Nanobody mutations against an Azospirillum DUF892 family protein

The target was a DUF892 family protein from an unclassified Azospirillum.

Target sequence: MTELEYLNRHHEVTETYIGLARLRLQEGLPGEAGRLLDHCCQKLNELREERMGPELTAKAKAAGLIA

Starting nanobody, numbered sequentially along the chain: QVQLQESGGGLVQAGGSLRLSCAASGRTSSLKWMGWFRKAPGKEREFVAAIFLEPDFPYYADSVKGRFAFSRDNAKNTVYLQMNSLKPEDTAVYYCVATSKLVDIKRFRERVDYWGQGTQVTVSS

Co-folded model of the target and the binder:
């Protein structure tokens, strides 16, 4: 995955999930907004691991640098 | 590379109910949104409802809020639209729609990637 591909996908994830969570907050549904933001974080973690690859991810986890 | 098959349309009296089904096939694991548009004679095509699939969050047009409800069967890649308290103005061809793009509801409503063939819903007065 190139740096440009990573940045574009990062923007897609944040824009989509934050946008949807804002709508649920406007509707008075903070629990559902929180679930969308949790999914946002999960997707961003997955994206970071895809960018790093399995070997670097395992090393970073073993070193305590990522969860 | 996604095919959508609608079913469940028909003729019903005003105040009645119908349940539409949409089965997705092909590369369905990539889908981010599924939903429904409708087209009545002499009117423009309009958004009815959509469900974001990761996680399941439904969105409805104002004209159907409180009357229509989504449900989903993940094992069958199928969404259902329960239509209650039907009115003659709900008469239309209902199209199942979908996208694999990760976009918000506004963007999805503006640009749909996959369309089904449509199912007729007729509500008599």
């Amino acid at each position: 995955m190139t740096e440009l591909e990573y940045l574009n996908r990062h923007h897609e994830v944040t824009e989509t999930y934050i946008g949807l969570a804002r709508l649920r907050l406007q509707e008075g549904l903070p629990g559902e907004a929180g679930r969308l933001l949790d999914h946002c974080c999960q997707k961003l973690n997955e994206l970071r691991e895809e960018r790093m690859g399995p070997e670097l991810t395992a090393k970073a986890k073993a070193a305590g640098l990522i969860a | 590379q996604v095919q959508l098959q609608e079913s469940g349309g028909g003729l019903v009296q005003a105040g009645g109910s119908l349940r539409l089904s949409c089965a997705a096939s092909g590369r369905t694991s990539s889908l981010k949104w599924m939903g429904w548009f409708r087209k009545a004679p002499g009117k423009e095509r309009e958004f009815v409802a959509a469900i974001f699939l990761e996680p399941d969050f439904p969105y409805y047009a104002d004209s159907v809020k409180g009357r229509f409800a989504f449900s989903r069967d993940n094992a069958k890649n199928t969404v259902y639209l329960q239509m209650n308290s039907l009115k003659p103005e709900d008469t239309a061809v209902y199209y199942c729609v979908a996208t694999s793009k990760l976009v918000d509801i506004k963007r999805f409503r503006e640009r749909v990637d996959y369309w089904g063939q449509g199912t007729q819903v007729t509500v008599s007065s």

All structures and effects described here were computed, and none rests on a binding measurement.

Trial 1. F52L+P55S changed the binder's CDR2 loop, where Phe52 had packed against target Thr16, Tyr17, Leu20 and Leu36, and Pro55 against target Leu36 and His39. The predicted effect was negative, and the starting design remained the current lead. The variant could not be placed reliably on the target, so neither mutation could be singled out as the cause.

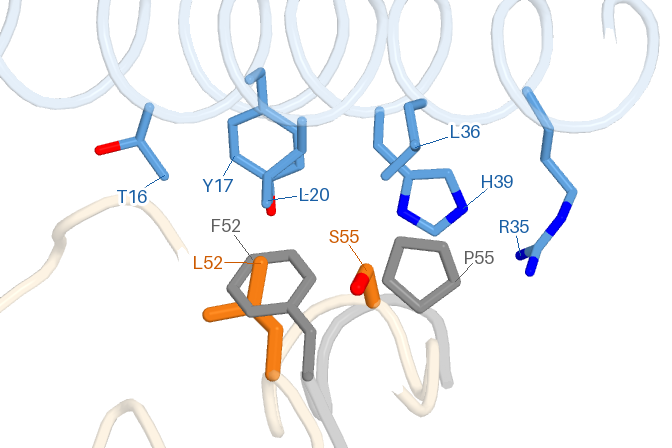
F52L+P55S near target Tyr17, Leu20, Leu36 and His39, with old side chains in gray, new ones in orange and target residues in blue. Throughout, dashed lines are the polar contacts of just the one model drawn; the description keeps to bonds found in a majority of the models.

Trial 2. P55T+F57R replaced the same proline along with CDR2 Phe57, whose ring had rested against target Arg24, Glu32, Arg35 and Leu36. The pair had a strongly negative predicted effect. No dependable binding arrangement emerged. An arginine at 57 would put positive charge near the target's own arginines, a possible reason, although the threonine may also have contributed.

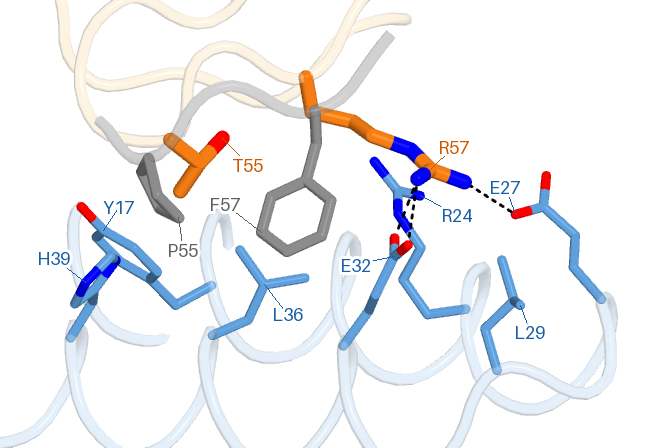
P55T+F57R with target Arg24, Glu32, Leu36 and His39.

Trial 3. F57L+L102F exchanged that ring for leucine and enlarged CDR3 Leu102, which had lain against target Val13, Thr16 and Tyr17 and formed a backbone hydrogen bond with Thr16. The prediction was negative. Phe102 kept those contacts and also reached target Glu12 and Lys43, while Leu57 retained Glu32 and Leu36 but lost Arg24 and Arg35. Reduced coverage at 57 may have outweighed the added contact at 102.

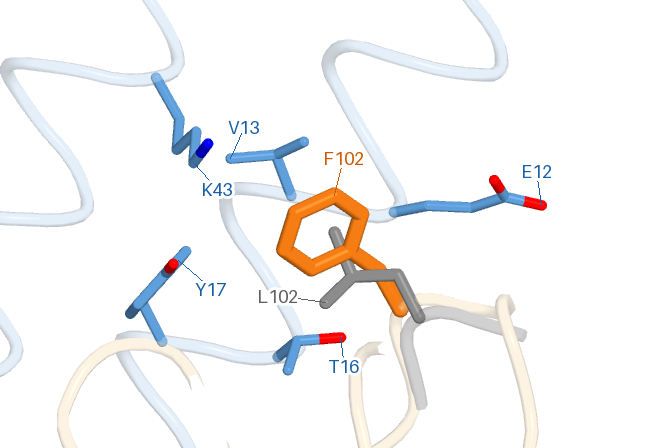
L102F with target Glu12, Val13, Thr16, Tyr17 and Lys43.

Trial 4. F52M+L102Y altered two binder residues that had both touched target Thr16 and Tyr17. Here the predicted effect was negative and large. The model gave no trustworthy complex. Pairing a flexible methionine with a bulkier, more polar tyrosine may have disturbed their shared patch of helix.

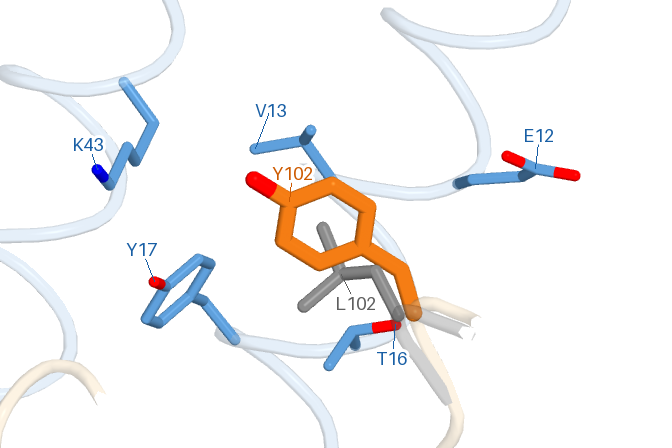
L102Y with target Val13, Thr16, Tyr17 and Lys43.

Trial 5. R107H changed a CDR3 arginine that had made no consistent contact with the target. Its predicted effect was positive, and the variant became the current lead. His107 also stayed clear of the target, although binder Asp104 gained contact with target Gly19. Direct contacts did not explain the result; an indirect influence on loop shape was one possibility.

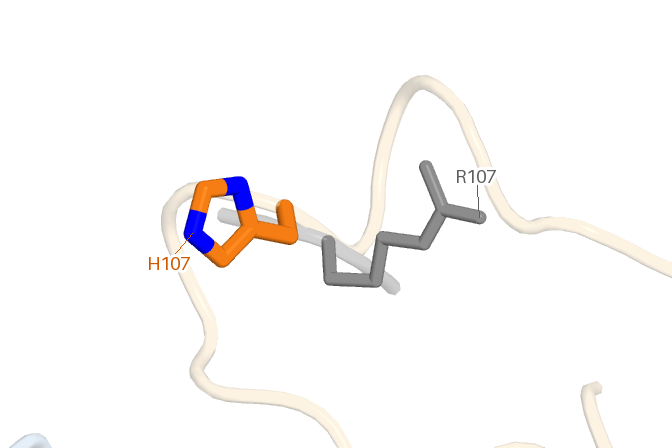
R107H, with no target residue near enough to be drawn.

Trial 6. D56E+F57K+L102Y spanned CDR2 and CDR3. In the current lead, Asp56 had no regular partner, Phe57 lay against target Leu20, Leu23, Arg24 and Leu36, and Leu102 touched target Glu12, Val13 and Thr16. A large negative effect was predicted. The binder's position became uncertain. Lysine would seem poorly suited to a leucine-rich patch beside an arginine, but its role was not isolated.

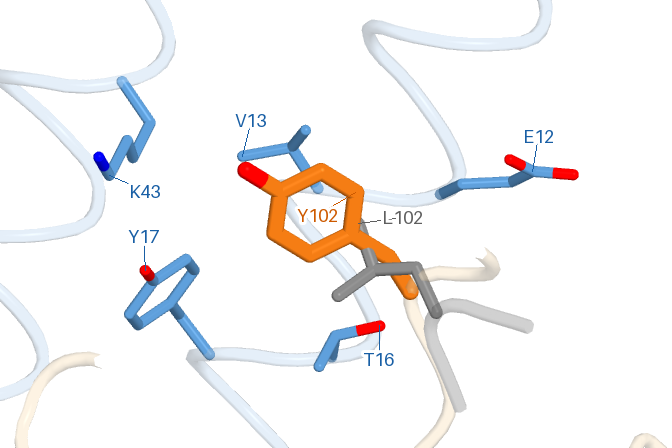
L102Y with target Glu12, Val13, Thr16 and Tyr17.

Trial 7. F57W+D104L+I105F enlarged the ring at 57 and changed CDR3 Asp104 and Ile105, which had touched target Gly19 and Leu20, respectively. The combination was strongly negative in the prediction. No reliable complex was obtained. Larger hydrophobic side chains help only where there is room, and these may have crowded the surface around target Leu20.

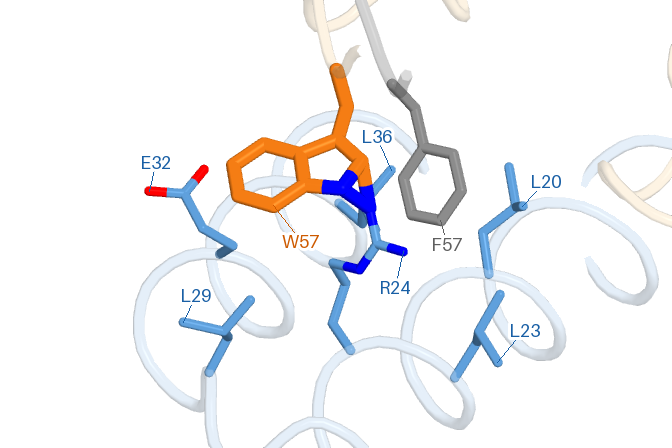
F57W with target Leu20, Leu23, Arg24 and Leu36.

Trial 8. E54T+F57I+Y59I fell entirely within CDR2. Glu54 had formed a salt bridge with target Lys43 and a backbone hydrogen bond with target Tyr17, Phe57 had covered the leucine-rich patch, and Tyr59 had touched target Leu23. The predicted effect was sharply negative. The model could not settle on a placement. Removing a charge pair and two aromatic rings together probably cost too much anchoring.

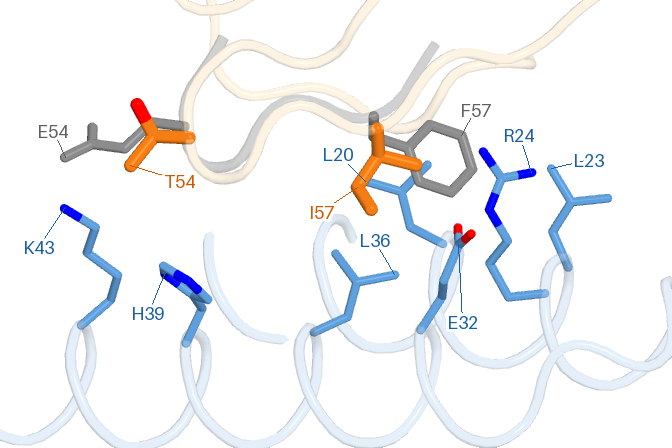
E54T+F57I with target Leu20, Arg24, Leu36 and Lys43.

Trial 9. P55A alone replaced the CDR2 proline that had sat against target Leu36 and His39. The predicted effect was negative. Ala55 only grazed those residues. Binder Phe52 lost target Thr16, and binder Glu54 lost its packing against target Lys43 and changed how it hydrogen-bonded to Tyr17. A new salt bridge from binder Lys65 to target Glu27 evidently did not compensate. In this sequence context, proline seemed to help position its neighbors.

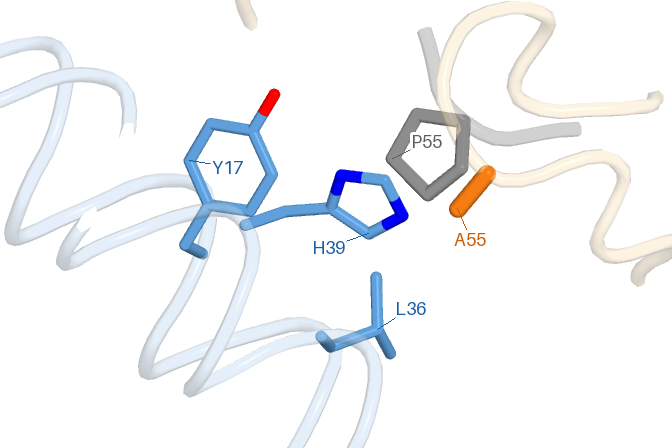
P55A with target Tyr17, Leu36 and His39.

Trial 10. F57Y+L102R added a hydroxyl to the ring lying against target Leu20, Leu23, Arg24 and Leu36, and put a charge in place of the leucine beside target Val13 and Thr16. The prediction showed a large negative effect. No credible arrangement was found. Either polar group might have been costly to bury.

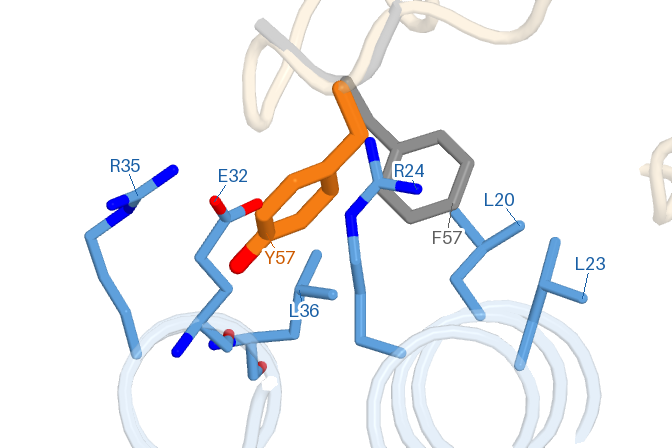
F57Y, overlaid on the earlier design's pose, with target Leu20, Arg24, Glu32 and Leu36.

Trial 11. F57R+L102F revisited the same binder positions, Phe57 on the leucine-rich patch and Leu102 near target Val13. The predicted effect was heavily negative. Again the binder could not be placed reliably. Phe102 had been compatible with a defined complex in trial 3, which cast more suspicion on Arg57, though the designs also differed at 107.

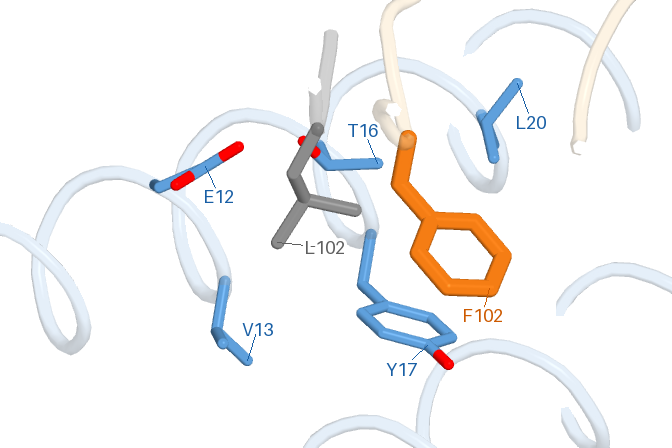
L102F with target Val13, Thr16, Tyr17 and Leu20.

Trial 12. F52L+Y59F changed CDR2 Phe52, which had touched target Thr16, Tyr17 and Leu20, and Tyr59, which had touched target Leu23. The pair had a positive predicted effect and became the current lead, retaining His107. Leu52 contacted only target Tyr17, while Phe59 spread across Leu20, Leu23 and Arg24. Binder Glu54 shifted its packing from target Lys43 to His39, and binder Lys65 formed a salt bridge with target Glu27. The smaller residue at 52 may have let the loop settle differently, but neither mutation could take sole credit. Since Leu52 was acceptable here, Ser55 became the likelier problem in trial 1.

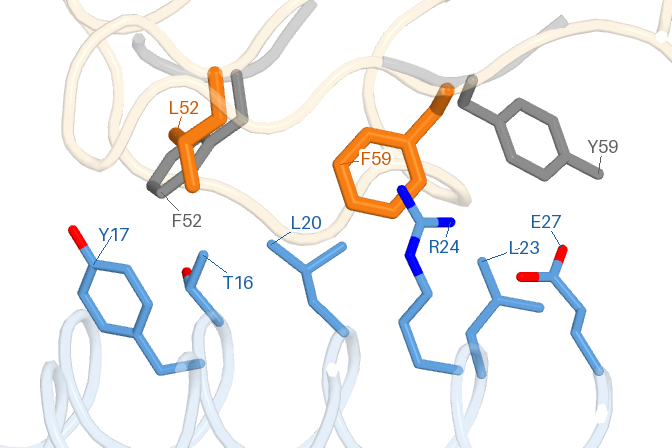
F52L+Y59F with target Tyr17, Leu20, Leu23 and Arg24.

Trial 13. L52F+F59Y+V103F reversed both of those mutations, at the positions touching target Tyr17 and the Leu23 region, and enlarged CDR3 Val103, which had made a backbone hydrogen bond with target Thr16. The effect was predicted to be strongly negative. Phe52 and Tyr59 resumed their earlier contacts and Phe103 kept the bond, but binder Leu102 lost its own bond to Thr16. Besides the cost of undoing the previous gain, the new ring may have displaced the CDR3 backbone.

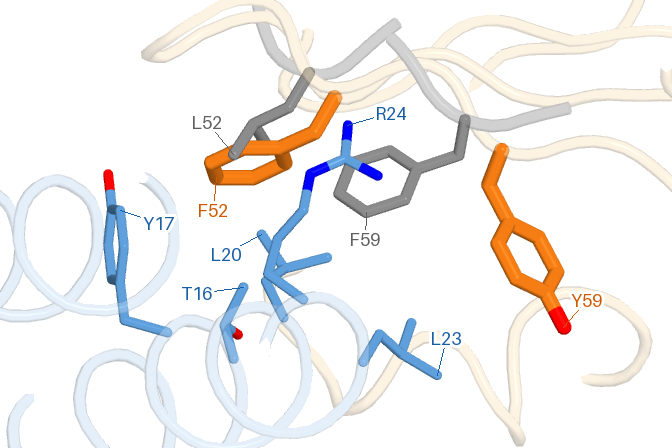
L52F+F59Y with target Thr16, Tyr17, Leu20 and Leu23.

Trial 14. M34V+P55A+F59Y changed CDR1 Met34, which had no lasting target contact, Pro55, which had touched target His39, and Phe59, which had covered target Leu20, Leu23 and Arg24. The predicted effect was positive, making this the current lead, with Leu52 and His107 carried forward. Ala55 packed against target Tyr17 and His39 and made a backbone hydrogen bond with Arg35. Val34 made no steady contact, and Tyr59 touched only target Leu23. Binder Glu54 regained packing against target Lys43, although binder Lys32 also approached that like charge. The contrast with trial 9 suggested that alanine's value depended on its surroundings, perhaps Leu52 or Val34.

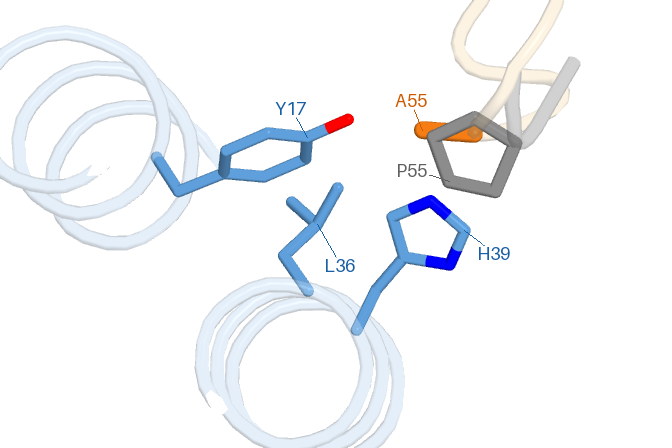
P55A with target Tyr17, Leu36 and His39.

Trial 15. W33A+A55H removed the CDR1 tryptophan that had rested on target Leu20 and enlarged the alanine beside target Tyr17 and His39. A strongly negative effect was predicted. The complex was left poorly defined. Lost hydrophobic cover at 33, crowding at 55, or both could have been responsible.

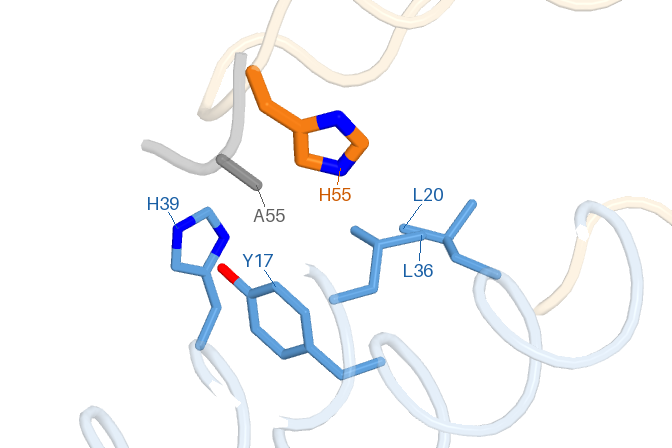
A55H with target Tyr17, Leu20, Leu36 and His39.

Trial 16. F57Y+L102F+V103S changed Phe57, on target Leu20, Arg24 and Leu36; Leu102, on target Val13, Thr16 and Tyr17; and Val103, which had only brushed Thr16. The predicted effect was negative by a wide margin. Tyr57 kept its packing and added hydrogen bonds to target Arg24 and Glu32, and Ser103 remained peripheral. However, Phe102 lost Val13, Tyr17 and the backbone bond to Thr16, and binder Pro58 lost its backbone bond to Arg24. Like charges also drew together: binder Asp62 with target Glu27, and binder Lys65 with target Arg24. The new hydrogen bonds apparently could not offset these losses.

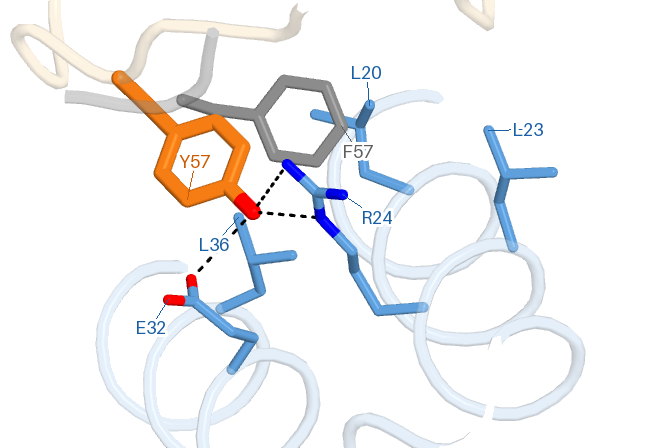
F57Y with target Leu20, Arg24, Glu32 and Leu36.

Trial 17. A55S added a hydroxyl to the CDR2 alanine, which had packed against target Tyr17 and His39 and made a backbone bond with Arg35. This single mutation had a large negative predicted effect. Ser55 retained only His39, and binder Phe57 moved from target Leu20 and Arg24 toward Glu32 and Arg35. A polar group here probably unsettled the loop, consistent with the earlier serine, threonine and histidine variants.

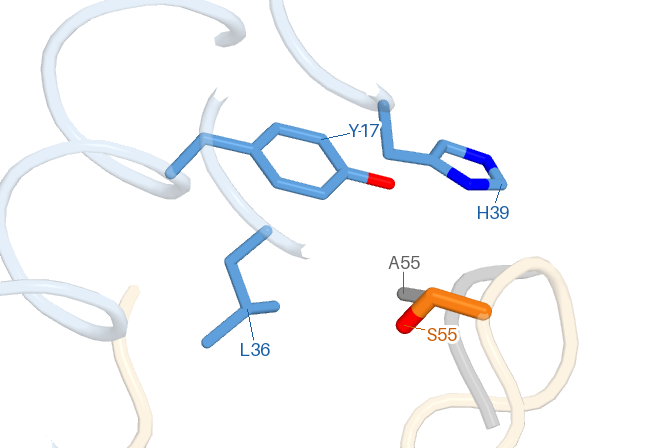
A55S with target Tyr17, Leu36 and His39.

The best design overall was that of trial 14, carrying M34V+F52L+P55A+R107H relative to the start. Its predicted improvement was large, and its interface was modelled with confidence.

Final sequence: QVQLQESGGGLVQAGGSLRLSCAASGRTSSLKWVGWFRKAPGKEREFVAAILLEADFPYYADSVKGRFAFSRDNAKNTVYLQMNSLKPEDTAVYYCVATSKLVDIKHFRERVDYWGQGTQVTVSS

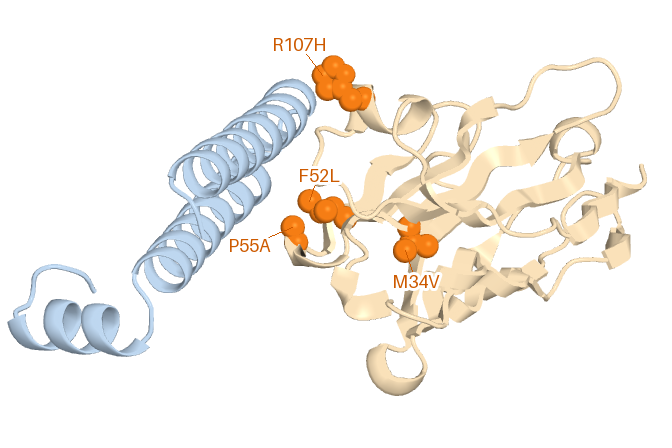
The final complex, with the target in pale blue, the binder in pale orange and side chains that differ from the start as orange spheres.

The predictions favored hydrophobic cover of the target's helical surface, supported by backbone hydrogen bonds. Binder Trp33, Phe57 and Ile105 converged on target Leu20, with Phe57 also reaching Arg24 and Leu36. Binder Leu102 covered target Val13, Thr16 and Tyr17 and bonded to Thr16. Every variant that replaced Phe57 or Leu102 fared worse, although neither was ever changed alone.

Near target Tyr17 and His39, the predictions favored compact, nonpolar side chains: leucine at binder position 52 and, in the final context, alanine at 55. Binder Glu54 supplied a negative charge for target Lys43, while backbone bonds linked binder Ala55 and Asp56 to target Arg35, and binder Pro58 to target Arg24. Position 59 accepted either phenylalanine or tyrosine against target Leu23. Away from the interface, His107 was favored on its own and Val34 only as part of a combination.

The predictions argued most directly against a polar side chain at binder position 55. With less certainty, they also disfavored positive charge at 57, aromatic or charged residues at 102, and added bulk at 103 to 105. New contacts were not enough when the existing packing and backbone bonds were lost.